# Substitutions in a nanobody directed at an archaeal cupin

The target, a cupin from Archaea (possibly one domain of the protein): MIIKQENKPAKNAFGVEFKTLATGENIMCTIMRYKKGVKVPRHNHPAEQVGYMIKGKLKLLVNDNEIGVAEQGDSYAINGNDFHSIEALEDSECIDTFSPPREEYMDK

The starting binder, a nanobody of 114 residues: QVQLVESGGGLVQAGGSLRLSCAASGSTSNILVRGWYRQAPGKQRELVAAIWSDGIIVYADSVKGRFTLSRDNAKNTVYLQMNSLKPEDTAVYYCNVEGTGDYWGQGTQVTVSS

Backbone model:
Amino acid sequence: MIIKQENKPAKNAFGVEFKTLATGENIMCTIMRYKKGVKVPRHNHPAEQVGYMIKGKLKLLVNDNEIGVAEQGDSYAINGNDFHSIEALEDSECIDTFSPPREEYMDK
Amino acid sequence: QVQLVESGGGLVQAGGSLRLSCAASGSTSNILVRGWYRQAPGKQRELVAAIWSDGIIVYADSVKGRFTLSRDNAKNTVYLQMNSLKPEDTAVYYCNVEGTGDYWGQGTQVTVSS
Repeated sequence: MIIKQENKPAKNAFGVEFKTLATGENIMCTIMRYKKGVKVPRHNHPAEQVGYMIKGKLKLLVNDNEIGVAEQGDSYAINGNDFHSIEALEDSECIDTFSPPREEYMDK
Repeated sequence: QVQLVESGGGLVQAGGSLRLSCAASGSTSNILVRGWYRQAPGKQRELVAAIWSDGIIVYADSVKGRFTLSRDNAKNTVYLQMNSLKPEDTAVYYCNVEGTGDYWGQGTQVTVSS
């Protein structure tokens, strides 16, 4: 089934506006939008996270190690339960996927 | 809509304690994150402490070990216990609730005198 982004409700966490897009049995797709300066604090979750940068610049730390700045066209992987934090160095947009799907991100 | 009622701010001497509370009412079923931000004069608003709906709590490094966030889900209320206060903790503290909406309290002044 094709999911139309404009039909999905926006949600917010730590100043990141996001939409839950297509969700299968084992994988969830989201689109994340950051204003410059938004910080997602150091946290973890069971779901493995793989992301793809549409635009902008995100600085990522994984297990307290700065792994770099992801820019347009870059991707990143965060293993399940690894601690990570994110800082938007400019207005940014990315696709984040989660396996298994994050229950708290499902539309209600 | 979510309505937020903040309380507990005030003036305190350095080394003292305050407890902030924020009660949420209205459409609270879709809350993902609850917490506190602060803004000192001439500075950007910054995260102080927040709790995810799954119970994970995060703290700013500047308050870790001194501030404790807790919640009472039955009352839809979060609390910020602020111990060992310093003059640099002086700010307006804002309750924030995020989910399908993004809601902010009116702010409560905390002033720590040296």

None of these binders has been made or assayed, and all structures and binding effects are predictions. Numbering runs sequentially along each chain and follows no antibody scheme. Cupin residues are marked "target"; all others belong to the nanobody.

## The site

Target Phe14, in a loop, lies against Val33 of CDR1, Ala50, Trp52 and Val58 of CDR2, and Glu98 of CDR3. Glu98 also hydrogen-bonds to the backbone of target Phe14 and Gly15, while the backbone of Gly99 pairs with that of target Asn12. Leu32 rests on target Lys11, Phe18 and Glu104, and Asp54 sits near the same glutamate, which lies in a short helix. Framework residue Leu47 meets target Pro41 in another loop.

## Trial 1: p.Asn30Gly/p.Gly99Leu

The p.Asn30Gly/p.Gly99Leu variant is predicted to bind far more weakly than the start, and no reliable complex emerges. Asn30 only grazes target Lys108, whereas Gly99 hydrogen-bonds to target Asn12. A leucine might disturb that close backbone approach, although the paired changes cannot be separated. The start remains the running best.

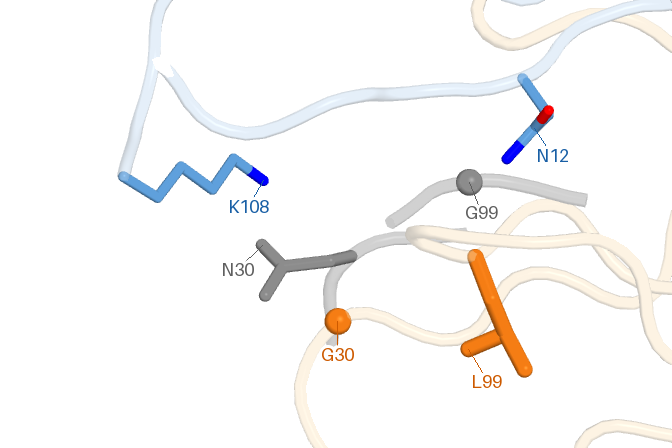
p.Asn30Gly/p.Gly99Leu laid onto the earlier pose, with old side chains gray, new ones orange, and target Asn12 and Lys108 blue. Each close-up shows one of several predicted models, with close polar atoms joined by dashes; the text follows the consensus of the predictions, so the two can differ.

## Trial 2: p.Arg34Met/p.Trp52Phe

Together, p.Arg34Met/p.Trp52Phe are predicted to be beneficial, giving a new running best. Neither residue at CDR1 position 34 holds a lasting target contact. Phe52 keeps the tryptophan's contacts with target Phe14 and Tyr105, loses target His43, and adds target Ala13 and Glu104. The smaller ring may fit better between loop and helix, but Met34 could contribute indirectly.

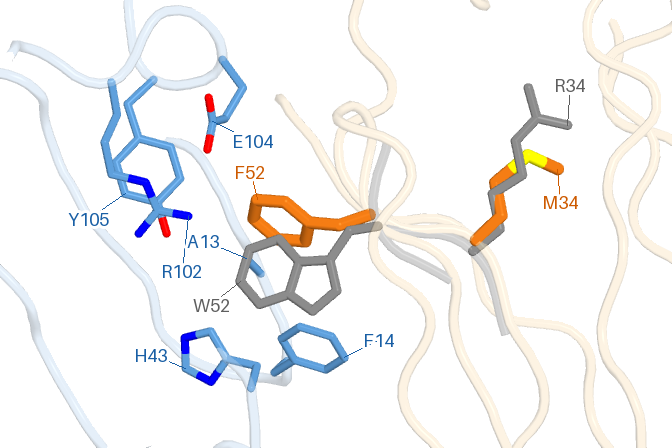
p.Arg34Met/p.Trp52Phe with target Ala13, Phe14, His43, Glu104 and Tyr105.

## Trial 3: p.Phe52Trp/p.Glu98Leu/p.Gly101Thr

With p.Phe52Trp/p.Glu98Leu/p.Gly101Thr, the nanobody is predicted to bind far worse than the running best and cannot be placed with confidence. Tryptophan 52 is accommodated in the start, and Gly101 in CDR3 scarcely reaches target Asn12. Suspicion therefore falls on Leu98, whose side chain cannot replace the glutamate's hydrogen bonds to the target backbone.

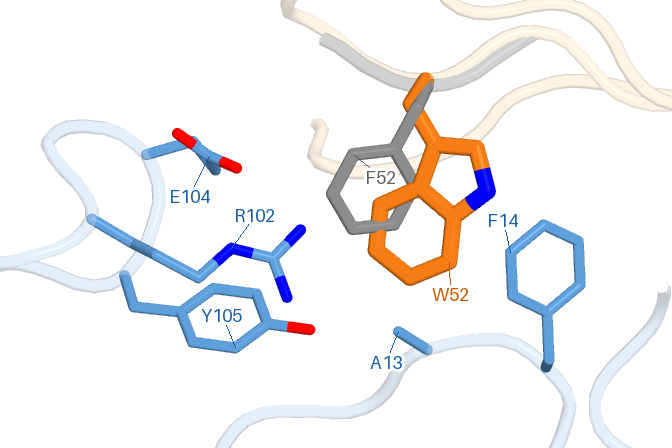
p.Phe52Trp on the earlier pose, with target Phe14, Glu104 and Tyr105.

## Trial 4: p.Asn30Met/p.Glu98Trp

The p.Asn30Met/p.Glu98Trp pair is predicted to be strongly deleterious, leaving the binding mode undefined. Glu98 lies along target Asn12, Ala13 and Phe14, and its carboxylate is well suited to accepting hydrogen bonds from backbone amides. A bulky indole cannot do that, which may explain the loss, though Met30 is not excluded.

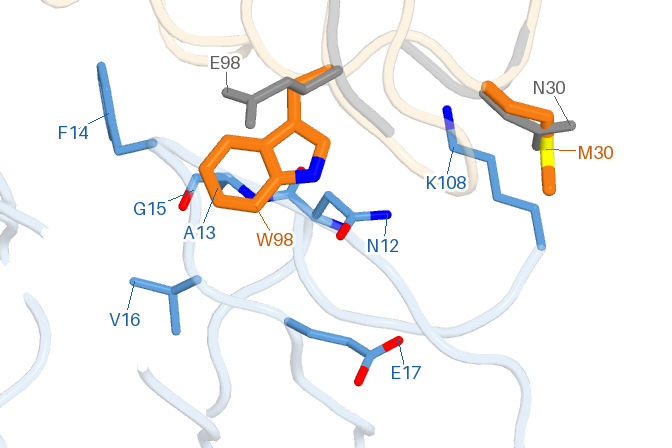
p.Asn30Met/p.Glu98Trp on the earlier pose, with target Asn12 through Glu17 and Lys108.

## Trial 5: p.Leu32Phe/p.Val58Tyr

A nanobody carrying p.Leu32Phe/p.Val58Tyr is predicted to bind much more weakly, with no dependable pose. In the running best, Leu32 contacts target Lys11 and Phe18, and Val58 contacts target Phe14 and Pro41. Either aromatic replacement might be too large for the space it inherits.

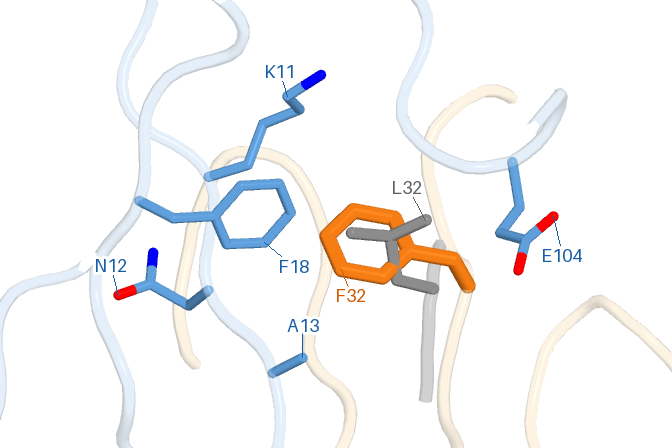
p.Leu32Phe on the earlier pose, with target Lys11, Phe18 and Glu104.

## Trial 6: p.Leu32Asp/p.Ile56Ser

The prediction for p.Leu32Asp/p.Ile56Ser is far weaker binding, without a trustworthy complex. Aspartate would put a charge where leucine meets the ring of target Phe18, a plausible penalty. Ile56 in CDR2 only brushes target Asn44, but its share of the effect is unknown.

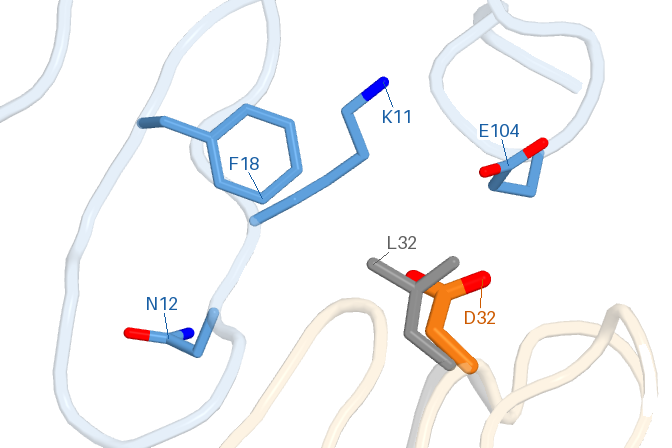
p.Leu32Asp on the earlier pose, with target Lys11, Phe18 and Glu104.

## Trial 7: p.Ala50Phe

Alone, p.Ala50Phe is predicted to be strongly deleterious. The new ring touches target Phe14, as the alanine does, but Val58 loses that contact and Phe52 gains one with target His43. The rearrangement suggests crowding: an aromatic residue beside an aromatic partner helps only if there is room for it.

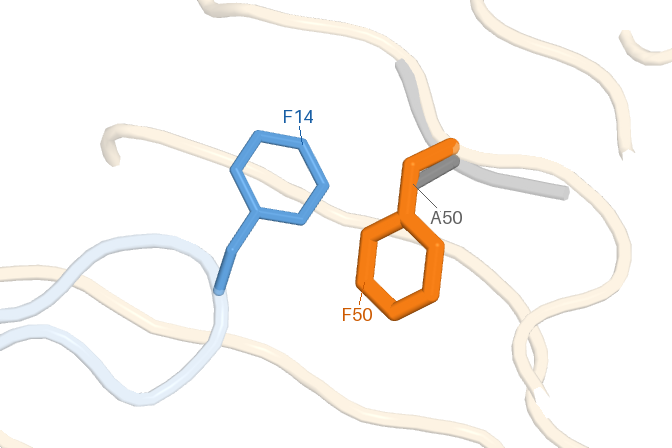
p.Ala50Phe beside target Phe14.

## Trial 8: p.Asp54Ile

The p.Asp54Ile variant is predicted to bind more tightly and becomes the running best. Asp54 holds a negative charge near target Glu104, whereas isoleucine lies against target Glu103 and Glu104. Relief of repulsion, perhaps with added packing, is the likely benefit.

The wider interface also shifts. Tyr37 reaches target Pro41, Ile56 reaches target Glu104, and Asp61 forms a salt bridge with target Arg42. Val33 and Val58 leave target Phe14, and Val58 also leaves target Pro41.

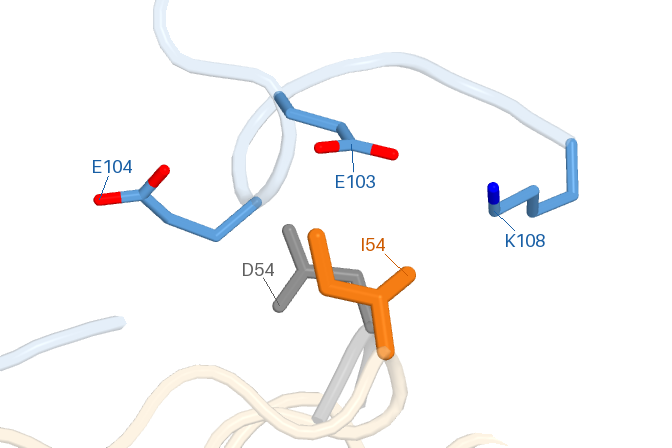
p.Asp54Ile, with the old binder laid onto the new pose beside target Glu103, Glu104 and Lys108.

## Trial 9: p.Leu32Ile

The substitution p.Leu32Ile is predicted to be deleterious. Isoleucine keeps target Lys11 and Phe18 and adds target Tyr105, while Val33 and Val58 regain some contact. However, Phe52 loses target Glu104 and Tyr105, Tyr37 loses target Pro41, and Lys64 approaches the like charge of target Arg42. Moving the side chain's branch point appears to reseat the binder at a net cost.

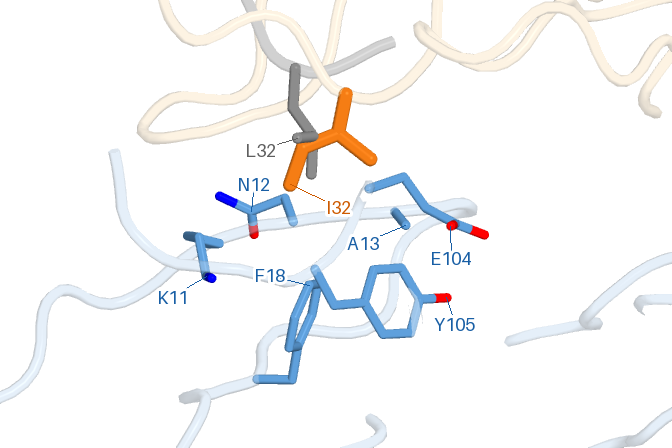
p.Leu32Ile with target Lys11, Phe18, Glu104 and Tyr105.

## Trial 10: p.Val33Leu/p.Phe52Gly/p.Ile54Tyr

The p.Val33Leu/p.Phe52Gly/p.Ile54Tyr variant is predicted to bind far worse and finds no convincing pose. Glycine removes the ring that spans target Phe14, Glu104 and Tyr105, probably leaving a gap. The larger residues at position 33, beside target Ala13, and position 54, beside the target helix, may also matter.

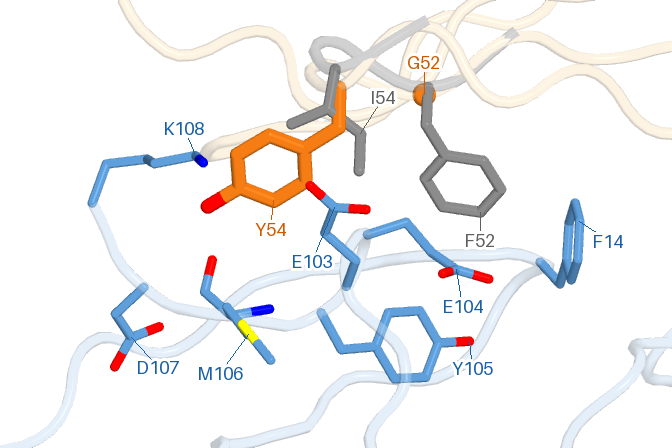
p.Phe52Gly/p.Ile54Tyr on the earlier pose, with target Phe14 and Glu103 through Lys108.

## Trial 11: p.Ala50Val/p.Gly101Ser

The combination p.Ala50Val/p.Gly101Ser is predicted to be neutral and is not kept. Ala50 now only skims target Phe14, and valine makes fuller contact without evident gain. Serine, like glycine, stays at the fringe of target Asn12. Modest enlargement seems tolerable at both positions.

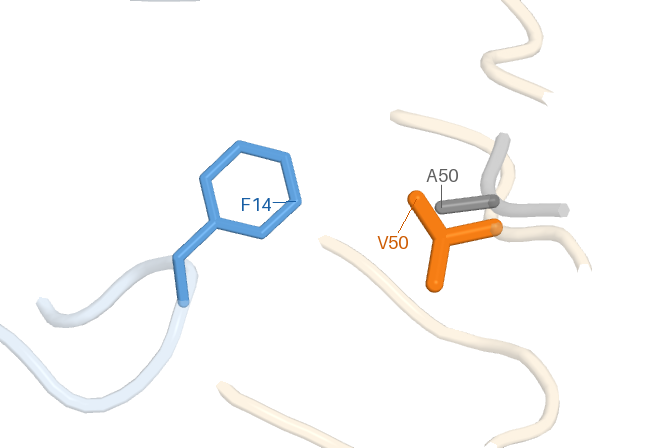
p.Ala50Val beside target Phe14.

## Trial 12: p.Val33Leu

Predicted binding is essentially unchanged by p.Val33Leu, so valine stays. Leucine retains target Ala13 and extends to target Phe14, but Tyr37 loses target Pro41 and Asp61 loses a contact with target Phe83. The gain and losses may cancel.

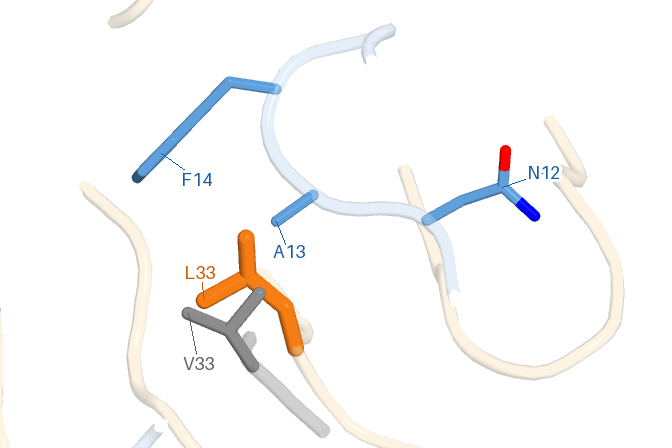
p.Val33Leu with target Asn12, Ala13 and Phe14.

## Trial 13: p.Gly101Asp

The substitution p.Gly101Asp is predicted to be neutral and is not adopted. Both residues make only marginal contact with target Asn12, so the position seems peripheral enough to accept a charge.

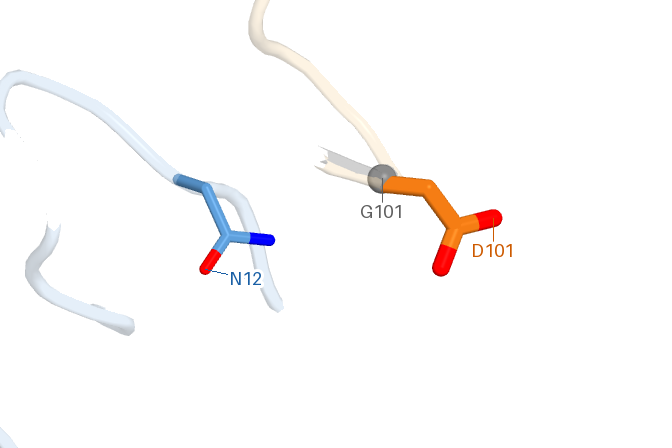
p.Gly101Asp near target Asn12.

## Trial 14: p.Thr100Ile

With p.Thr100Ile, the nanobody is predicted to bind more weakly. This CDR3 position hydrogen-bonds to target Asn12 through its backbone both before and after the change. The contacts do not explain the loss.

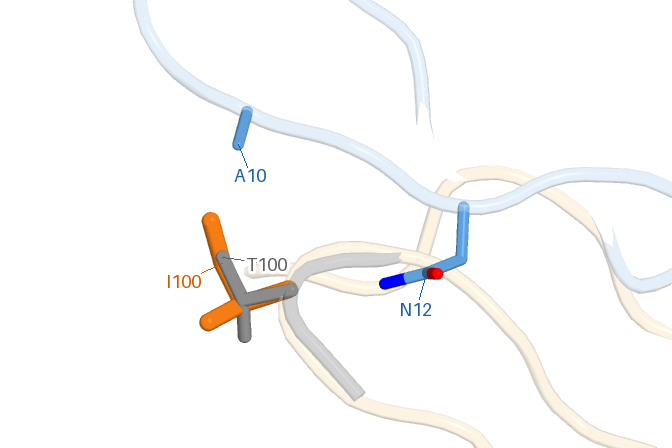
p.Thr100Ile with target Ala10 and Asn12.

## Trial 15: p.Leu32Ile/p.Ile54Ser

The p.Leu32Ile/p.Ile54Ser variant is predicted to bind worse. Serine touches target Glu104 but no longer reaches target Glu103, and Ile56 gains target His45. Much of trial 9 recurs: Ile32 adds target Tyr105, Phe52 leaves the target helix, and Lys64 nears target Arg42. Ile32 alone could therefore account for the decline.

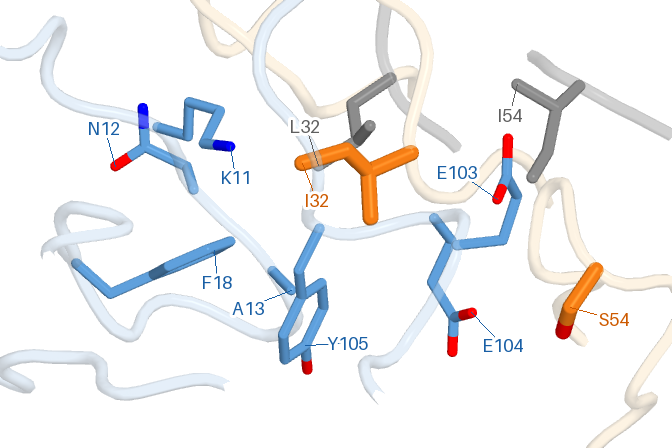
p.Leu32Ile/p.Ile54Ser with target Lys11, Phe18, Glu103, Glu104 and Tyr105.

## Trial 16: p.Gly99His

By itself, p.Gly99His is predicted to be severely deleterious, and no credible complex remains. Glycine allows close approach and backbone conformations that other residues disfavor, and either property may underlie its hydrogen bonding to target Asn12. This result supports the suspicion about leucine in trial 1.

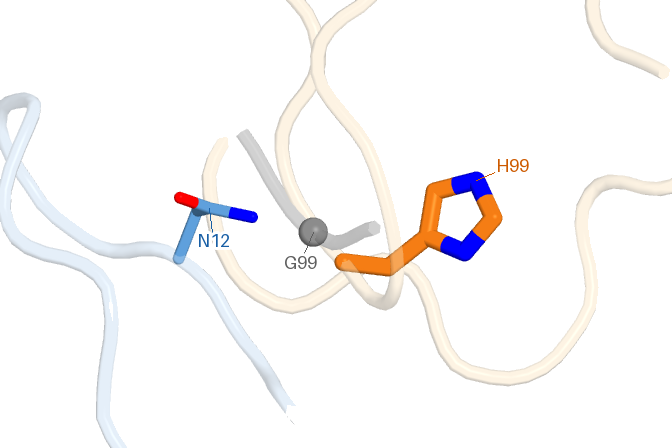
p.Gly99His with target Asn12.

## Trial 17: p.Ala50Arg

Far weaker binding is predicted for p.Ala50Arg, whose placement on the target is uncertain. A long, charged side chain replaces a methyl group next to target Phe14. Since valine is tolerated and phenylalanine is not, size is the simplest common explanation.

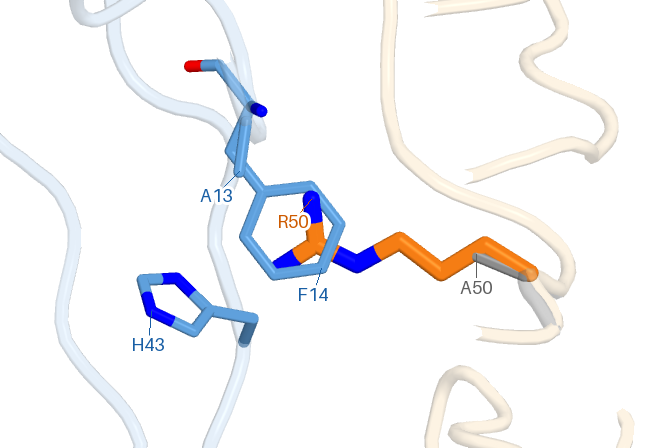
p.Ala50Arg on the earlier pose, with target Ala13, Phe14 and His43.

## Trial 18: p.Leu32Ile/p.Ile54Ser/p.Val58Asn

The p.Leu32Ile/p.Ile54Ser/p.Val58Asn variant is predicted to bind more tightly and becomes the running best. Where Val58 hardly reaches target Asn44, asparagine hydrogen-bonds to that residue's backbone and rests against target His43. Ser54 hydrogen-bonds to target Glu104, Ile32 adds target Tyr105, and Ile56 moves from target Glu104 to target Pro46. Phe52 loses target Tyr105, and Tyr37 loses target Pro41.

Only Asn58 distinguishes this design from that of trial 15, so in this background it turns a predicted loss into a gain. Its amide probably anchors the binder to a target loop with which valine's side chain cannot hydrogen-bond.

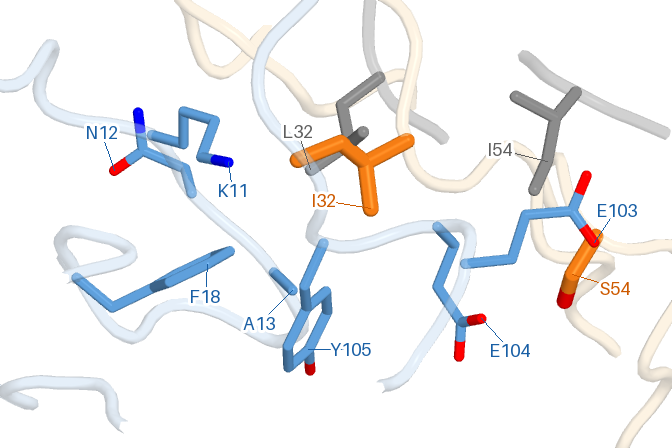
p.Leu32Ile/p.Ile54Ser in the triple variant, with target Lys11, Phe18, Glu103, Glu104 and Tyr105.

## Trial 19: p.Ile32Val/p.Ile56Arg

The pair p.Ile32Val/p.Ile56Arg is predicted to be strongly deleterious, yielding no reliable pose. Valine may underfill the space among target Lys11, Phe18 and Tyr105, while arginine brings length and charge to a nonpolar contact with target Pro46. Either or both could be responsible.

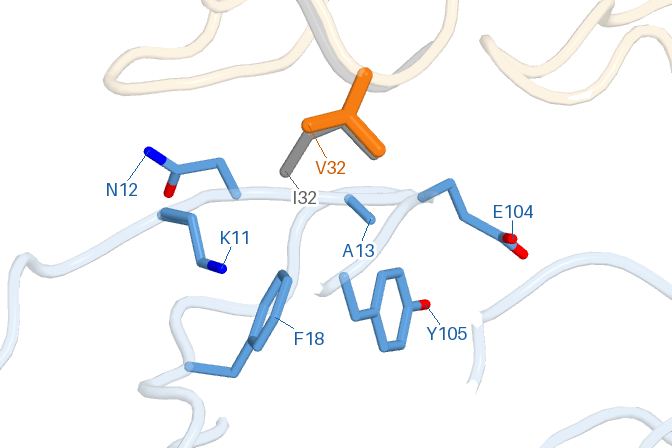
p.Ile32Val on the earlier pose, with target Lys11, Phe18 and Tyr105.

## The resulting design

The best design overall comes from trial 18 and is predicted to bind far more tightly than the start, from which it differs by p.Leu32Ile/p.Arg34Met/p.Trp52Phe/p.Asp54Ser/p.Val58Asn.

Its sequence: QVQLVESGGGLVQAGGSLRLSCAASGSTSNIIVMGWYRQAPGKQRELVAAIFSSGIINYADSVKGRFTLSRDNAKNTVYLQMNSLKPEDTAVYYCNVEGTGDYWGQGTQVTVSS

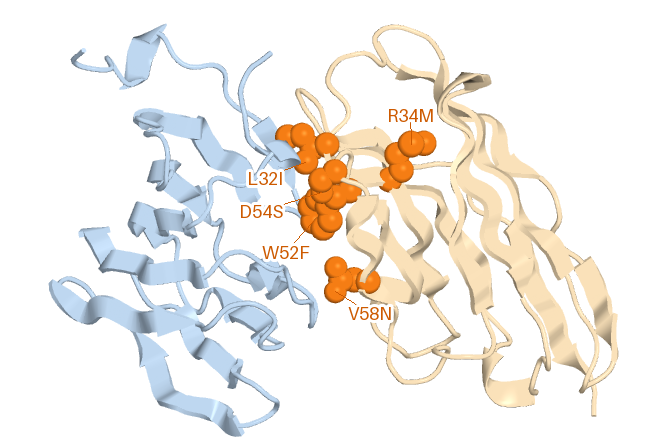
The final complex, with the target pale blue, the binder pale orange, and side chains that differ from the start as orange spheres.

## What this target wants from a binder

The predictions favor hydrogen bonds to the target backbone alongside a close nonpolar fit around target Phe14. In CDR3, they favor keeping Glu98 against target Phe14 and Gly15, and Gly99 and Thr100 beside target Asn12. Target Phe14 is best served by a small residue at position 50, alanine or valine, together with Leu47 and an aromatic ring at 52. Phenylalanine is favored there, though its gain is seen only together with Met34.

Beside target Glu104, the favored designs carry uncharged isoleucine or serine at position 54. Asn58 supplies an amide for the backbone of target Asn44. Position 32 suits a mid-sized aliphatic residue against target Lys11 and Phe18: leucine, or isoleucine when accompanied by Ser54 and Asn58. Positions 33 and 101 allow some latitude.

The clearest things to avoid are bulk at 50, a negative charge at 54, and replacement of Gly99. Variants that replace Glu98, remove the ring at 52, or put an aromatic, acidic or smaller residue at 32 are also predicted to bind far worse, although each carries other substitutions that may share the blame.